# Designing a minibinder for ribosomal protein bS16

The target was bacterial small ribosomal subunit protein bS16.

Target sequence: MATVIRLTRMGRKKKPFYRIVVTDSRKRRDGGWIESIGFYNPLANPVVVKFDAERLSYWKGVGAKMSERVEKLTK

Starting binder: QPPKSAVEEFEEFKAENEAGYGGPPEQFYKDFILWYLLTELPSILSPEAYAEAEEIFSQNFKTEEEIKAALREVDELIRSQ

Predicted starting complex, target first:
Amino acid sequence: MATVIRLTRMGRKKKPFYRIVVTDSRKRRDGGWIESIGFYNPLANPVVVKFDAERLSYWKGVGAKMSERVEKLTK
Amino acid sequence: QPPKSAVEEFEEFKAENEAGYGGPPEQFYKDFILWYLLTELPSILSPEAYAEAEEIFSQNFKTEEEIKAALREVDELIRSQ
């Protein structure tokens, strides 16, 4: 299964905001995702990370791979 | 220098992010609001005005016209402080 949990970038130039999304790595990268489970704002003070732990656990349980950045943010 | 208006910020955010957005329009408006409240508004508004902006943004916006009306209210807060 080619399902991945990764960050997708939004925000403004030099002012990023990220969504944590579940996507099929075989699909086009034109904005399609299976599910959005959270967000990360690195410029907020303090830094904000918020995610749905139940949905994260579900996708991990069915074999989705997490990007290294998502692994660090969700520890 | 006066800060960029809330309406201008929204138009620029759209220009950078709307193409390729994978969610519905209502979520897009919520994403802008979250970004704006966390990234731009803390340095622009006093704590009292910030709380007012949070209340203005506490609605569920279904159309671009609805969020723009709220953004004009926030622009009044920016001008009045």

Binding was never measured; all structures and outcomes below were computational predictions.

## 1. Positions 4 and 38

With K to Y at position 4 and L to V at position 38, predicted binding strength persisted. Binder K4 had sat near the like-charged target R12, whereas Y4 made no lasting contact. In helix 2, position 38 traded target N41 for A44. The starting design remained the parent, the best design so far and the basis for the next mutant.

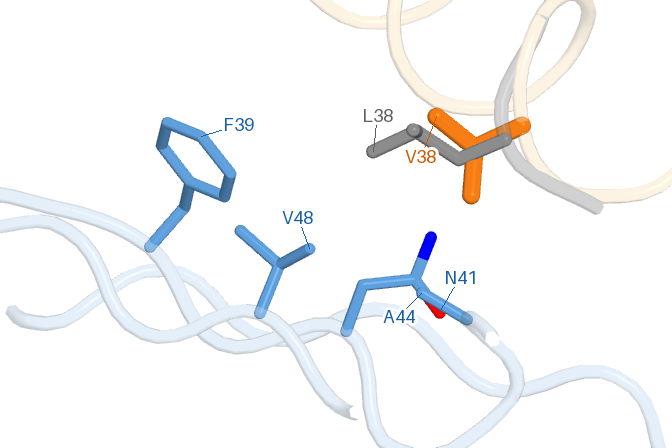
L to V at position 38, old side chain gray and new orange, with target F39, N41 and A44 in blue. Throughout, dashed lines are the polar contacts of just the one model drawn; the text goes by what most predictions agree on, which may be fewer bonds.

## 2. Position 35

W to Q at position 35 gave a weaker predicted hit than the parent. The tryptophan had lain against target G11, R12, K15 and F17 and hydrogen-bonded to the K15 backbone. The mutant could not be placed reliably, suggesting that glutamine could not replace that broad ring.

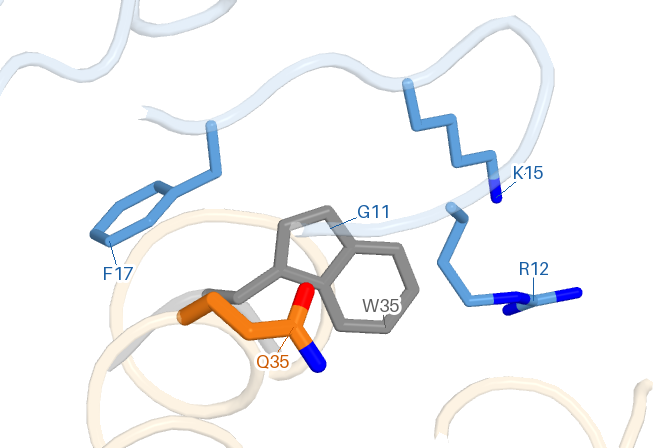
W to Q at position 35, with target G11, R12, K15 and F17.

## 3. Positions 17 and 31

The mutant with N to S at position 17 and D to W at position 31 was expected to bind less avidly than the parent. Both original residues had touched target M10. Binder N17 had also hydrogen-bonded to the target G11 backbone, and D31 had formed a salt bridge with target R19. No clear binding mode emerged, and either change could have been responsible.

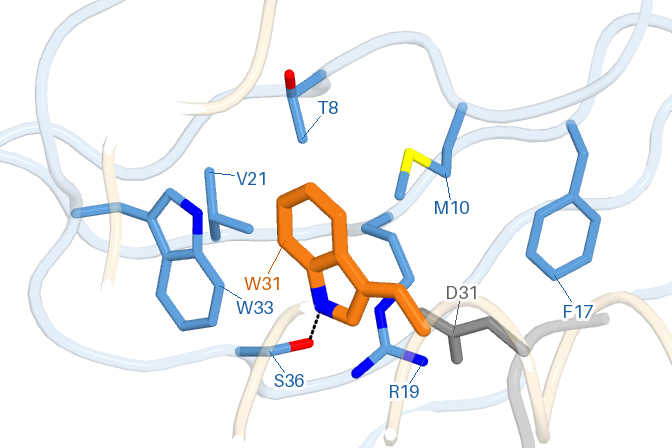
D to W at position 31, with target M10, F17 and R19.

## 4. Positions 23 and 35

I'd call G to Y at position 23 with W to Y at position 35 a predicted loser for binding. Binder G23 had only grazed target W33, and the mutant's placement was uncertain. Tyrosine may have been a poor substitute for tryptophan's larger ring and hydrogen bond, or the loop may have needed glycine.

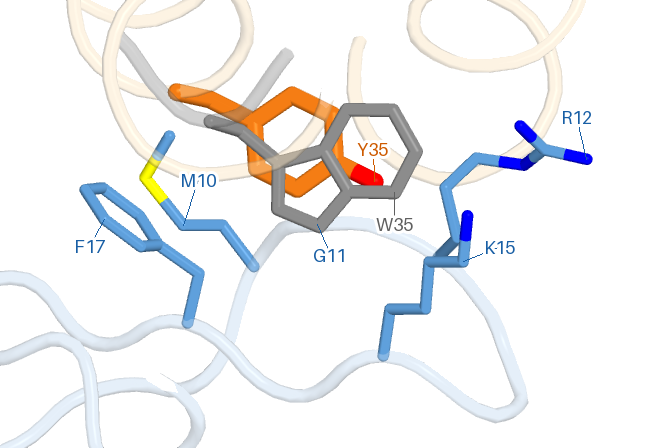
W to Y at position 35, with target G11, R12, K15 and F17.

## 5. Positions 22 and 27

With G to L at position 22 and Q to W at position 27, computed binding strength shrank. Binder G22 had brushed target G32 and W33, and Q27 had brushed target R19. The added bulk may have crowded this edge, but there was no dependable pose to inspect.

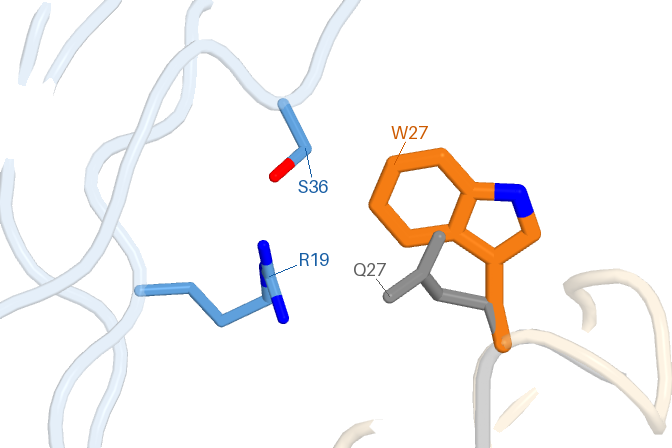
Q to W at position 27, overlaid on the parent's pose, with target R19 and S36.

## 6. Positions 2, 38 and 40

P to R at position 2, L to F at position 38 and E to I at position 40 gave a predicted hit comparable to the parent. Position 2 stayed off the interface, and F38 leaned on target F39 instead of N41. Binder I40 still touched target K15 without the salt bridge, while D31 lost target F17. None of these changes was kept.

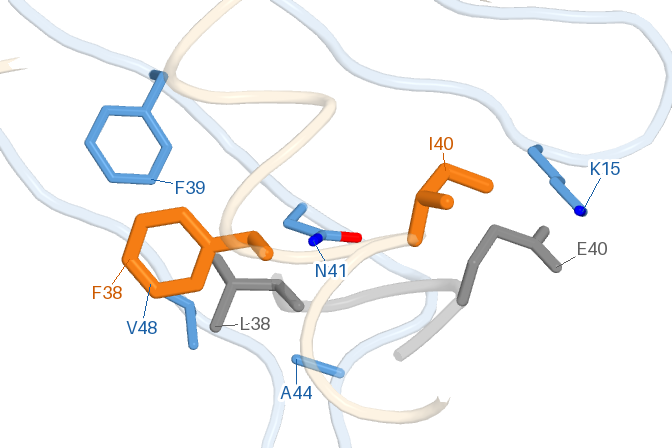
L to F at position 38 and E to I at position 40, with target K15, F39 and N41.

## 7. Positions 20 and 38

The mutant with G to S at position 20 and L to Q at position 38 was expected to bind more avidly, and became the parent. Like leucine, Q38 rested against target N41, but its amide added a hydrogen bond. That was a plausible source of the gain, since S20 only skimmed target D30, but neither change was tested alone. Binder F28 lost contact with target M10.

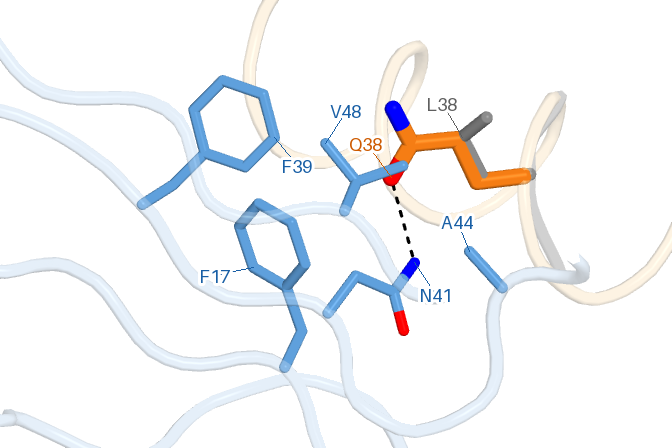
L to Q at position 38, with target F39, N41 and A44.

## 8. Positions 22, 23 and 40

I'd call G to L at positions 22 and 23 with E to M at position 40 a loser for modelled binding. Binder L23 and Q27 settled against target W33 while binder Y21 left it, and M40 gave up the salt bridge to target K15. The new packing apparently did not repay what was lost, perhaps including glycine's backbone freedom.

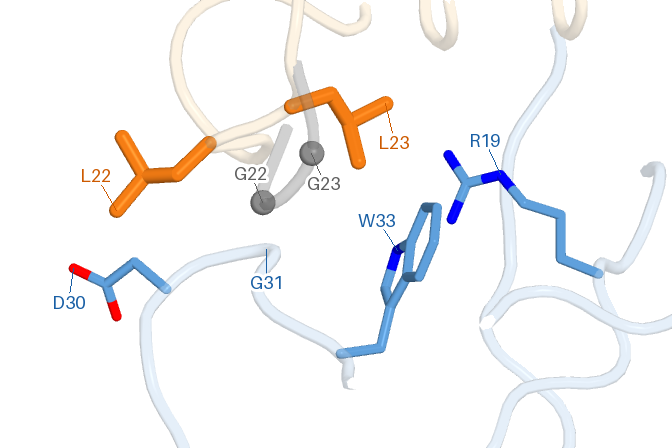
G to L at positions 22 and 23, the parent overlaid on the new pose, with target D30, G31 and W33.

## 9. Positions 22 and 39

With G to P at position 22 and T to S at position 39, predicted binding strength fell. Binder P22 pressed against target G32 and W33, and S39 hydrogen-bonded to target N41, where the old residues had made only glancing contact. However, binder D31 lost target F17, and proline may have constrained the loop unfavorably.

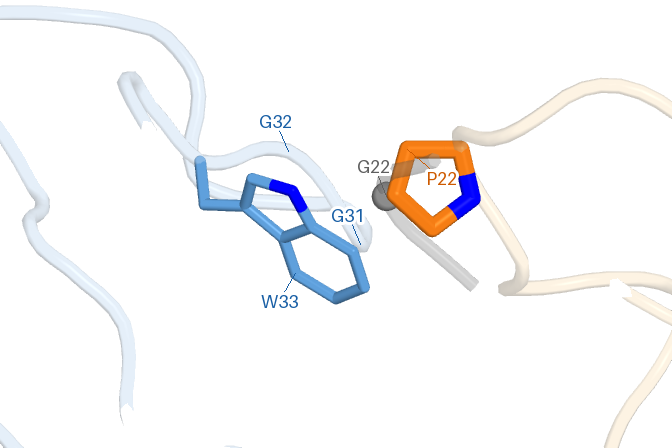
G to P at position 22, with target G31, G32 and W33.

## 10. Position 67

I to L at position 67 gave a weaker predicted hit than the parent. Neither side chain at this helix 4 site engaged the target. Binder D31 lost target F17, but the contacts did not reveal why.

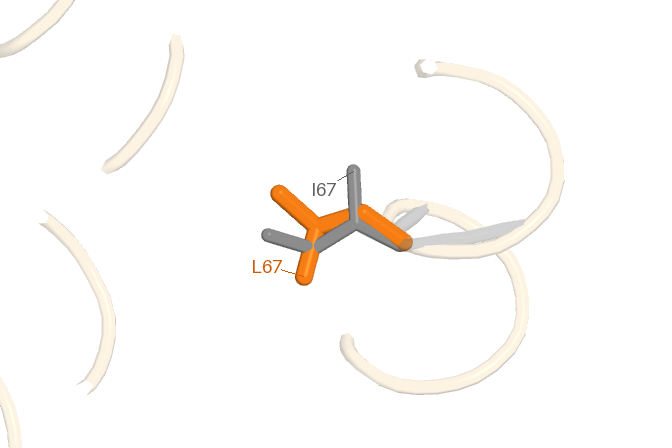
I to L at position 67, the parent overlaid on the new pose, with no target residue nearby.

## 11. Positions 16, 23 and 35

The mutant with E to D at position 16, G to I at position 23 and W to V at position 35 was expected to bind less avidly. The shorter D16 lost the salt bridge to target R12, and V35 reached neither target R12 nor K15. Binder I23 found no stable partner, while Y21 left target M10 and W33. Any of these losses could have contributed.

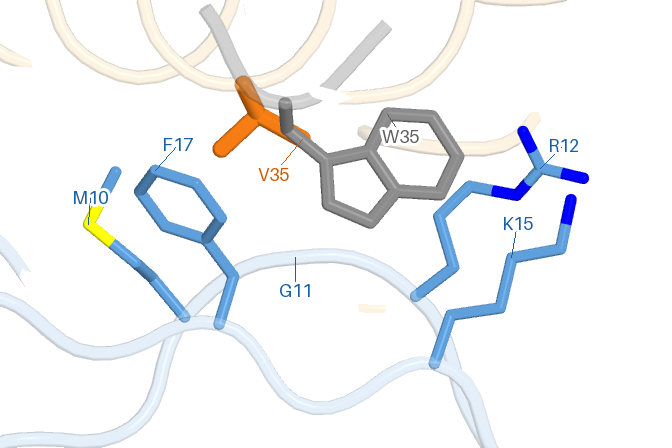
W to V at position 35, with target M10, G11, R12, K15 and F17.

## 12. Positions 23, 31 and 34

I'd call G to V at position 23, D to F at position 31 and L to F at position 34 a heavy loser for predicted binding. No trustworthy pose remained. Phenylalanine could not replace the salt bridge from binder D31 to target R19, and may have been too bulky where binder L34 had met target F17 and F39.

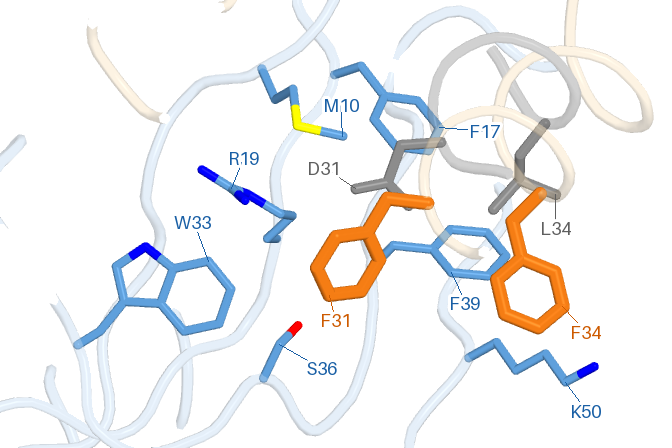
D to F at position 31 and L to F at position 34, with target F17, R19 and F39.

## 13. Position 40

With E to I at position 40, predicted binding strength grew, and this mutant became the parent. Isoleucine gave up the salt bridge but still lay against target K15. Lysine has a long hydrocarbon stem, so nonpolar packing may have been worth more than an exposed charge pair. In mutant 6, the accompanying changes or the different parent may have hidden this benefit.

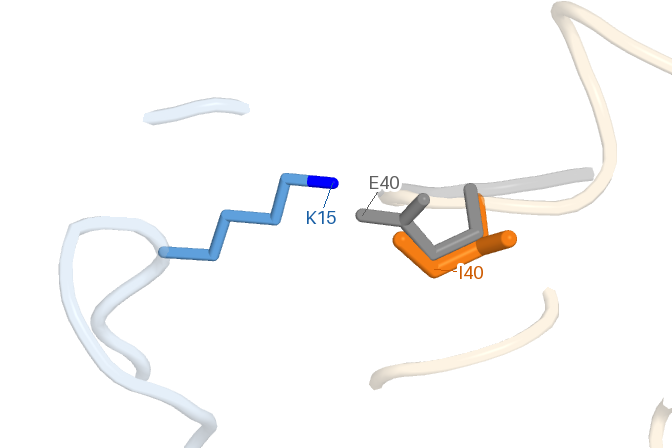
E to I at position 40, with target K15.

## 14. Positions 12 and 38

E to D at position 12 with Q to D at position 38 gave a weaker predicted hit. Binder D12 retained the salt bridge to target R12, but D38 lost the hydrogen bond to target N41, and neighboring binder T39 left target L43. The contacts pointed to position 38 as the likelier cause.

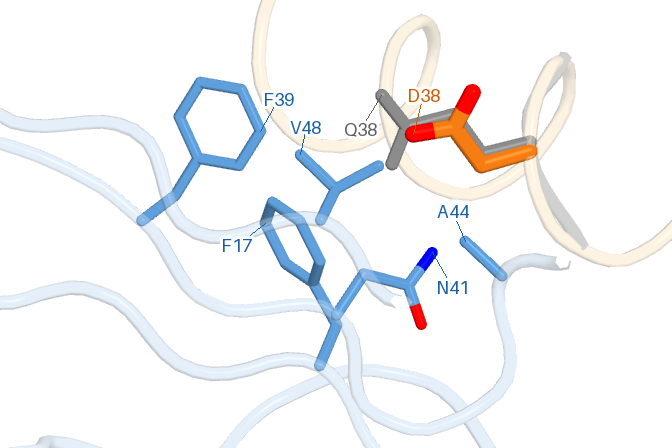
Q to D at position 38, with target N41 and A44.

## 15. Positions 13, 31 and 34

The mutant with F to L at position 13, D to Y at position 31 and L to A at position 34 was expected to bind far less avidly. The smaller L13 and A34 lost target M10 and F17, respectively. Binder Y31 gained a hydrogen bond to target S36 but forfeited the R19 salt bridge. Even the unchanged binder W35 lost its hydrogen bond to target K15, suggesting wider disruption.

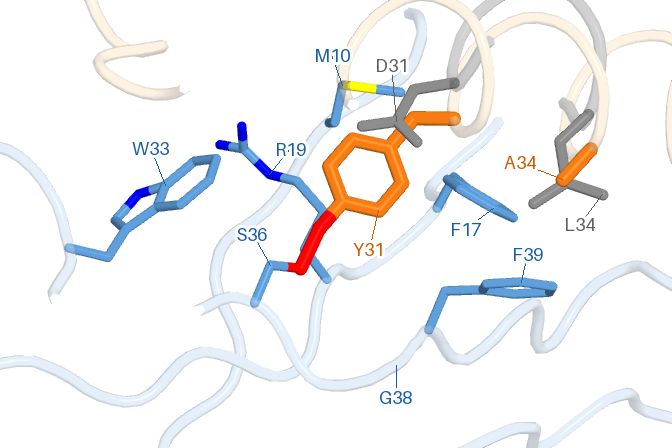
D to Y at position 31 and L to A at position 34, with target F17, R19, S36 and F39.

## 16. Positions 27, 52 and 55

I'd call Q to M at position 27 with E to R at positions 52 and 55 a predicted winner, and all three entered the parent. Where glutamine had only grazed target R19, flexible methionine nestled against R19 and S36. That packing may have helped, though the helix 3 arginines, which had no persistent target contact, could have acted indirectly.

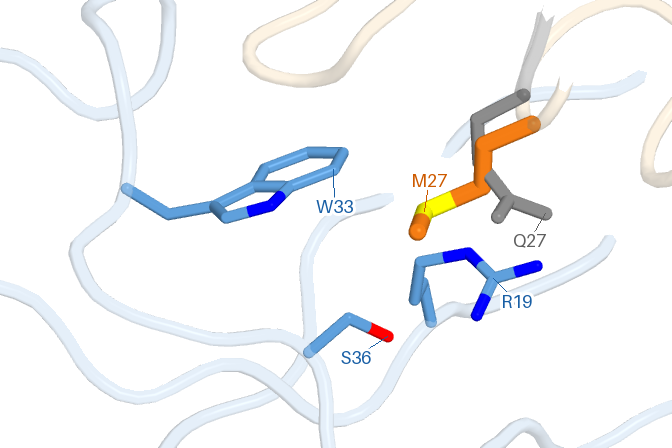
Q to M at position 27, with target R19, W33 and S36.

## 17. Position 67

With I to L at position 67, now in the updated parent, computed binding strength held steady, and the change was not kept. The site again lay off the interface, so contacts did not explain the difference from mutant 10.

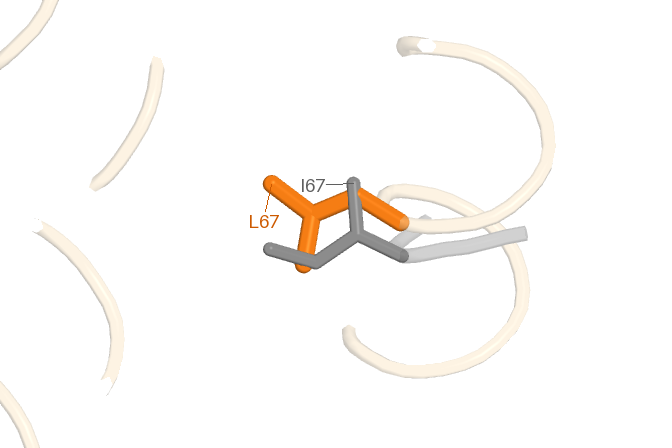
I to L at position 67, with no target residue nearby.

## 18. Positions 13 and 16

F to Y at position 13 with E to Q at position 16 gave a far weaker predicted hit. In helix 1, Y13 kept target G11 but lost M10. Neutral Q16 hydrogen-bonded to the target K13 backbone but could not form the R12 salt bridge. Both seemingly conservative changes removed an interaction, and their costs could not be separated.

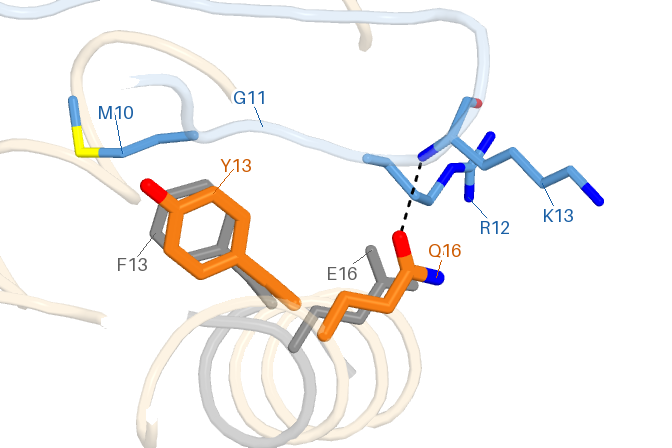
F to Y at position 13 and E to Q at position 16, with target M10, G11, R12 and K13.

## 19. Positions 33, 49 and 67

The mutant with I to A at position 33, A to N at position 49 and I to L at position 67 was expected to bind more avidly, and was kept. None of these sites held a target contact, but binder G22 gained a backbone-to-backbone hydrogen bond with target W33. A shift within the binder may have repositioned the loop. Position 67 alone had not helped, so the gain probably depended on one or both other changes.

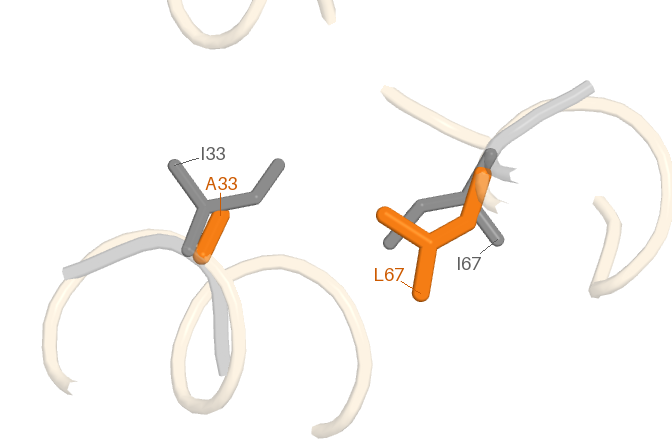
I to A at position 33 and I to L at position 67, with no target residue nearby.

## What the target wanted

Mutant 19 was the best overall, with far better predicted binding than the start. It carried S20, M27, A33, Q38, I40, N49, R52, R55 and L67.

Final binder: QPPKSAVEEFEEFKAENEASYGGPPEMFYKDFALWYLQTILPSILSPENYARAERIFSQNFKTEEELKAALREVDELIRSQ

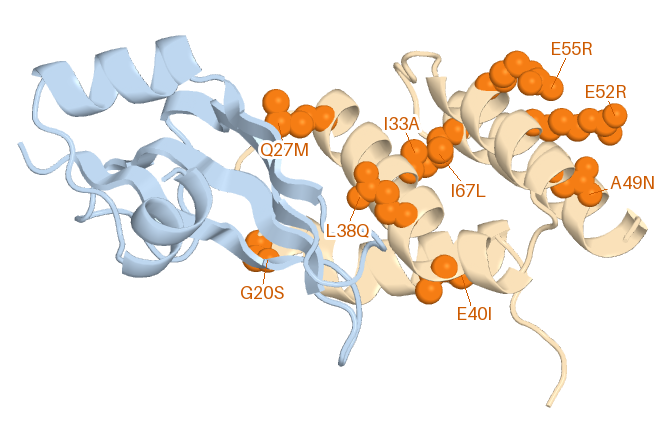
The final complex, with the target pale blue, the binder pale orange and side chains that differ from the start as orange spheres.

The predictions favored a nonpolar center: binder F13 and Y21 on target M10, L34 on target F17 and F39, and W35 across target G11, R12, K15 and F17. Around it, acids met arginines, with binder E9, E12 and E16 at target R12 and binder D31 at target R19. Neutral polar side chains supplied hydrogen bonds, from N17 to the target G11 backbone and from Q38 and T39 to target N41. Nonpolar M27 and I40 suited the long side chains of target R19 and K15.

The predictions disfavored replacing binder W35. They also went against mutants with an aromatic residue at position 31, a replacement for glycine at 22 or 23, or changes to F13, E16 or L34, although those changes were only tested in combination.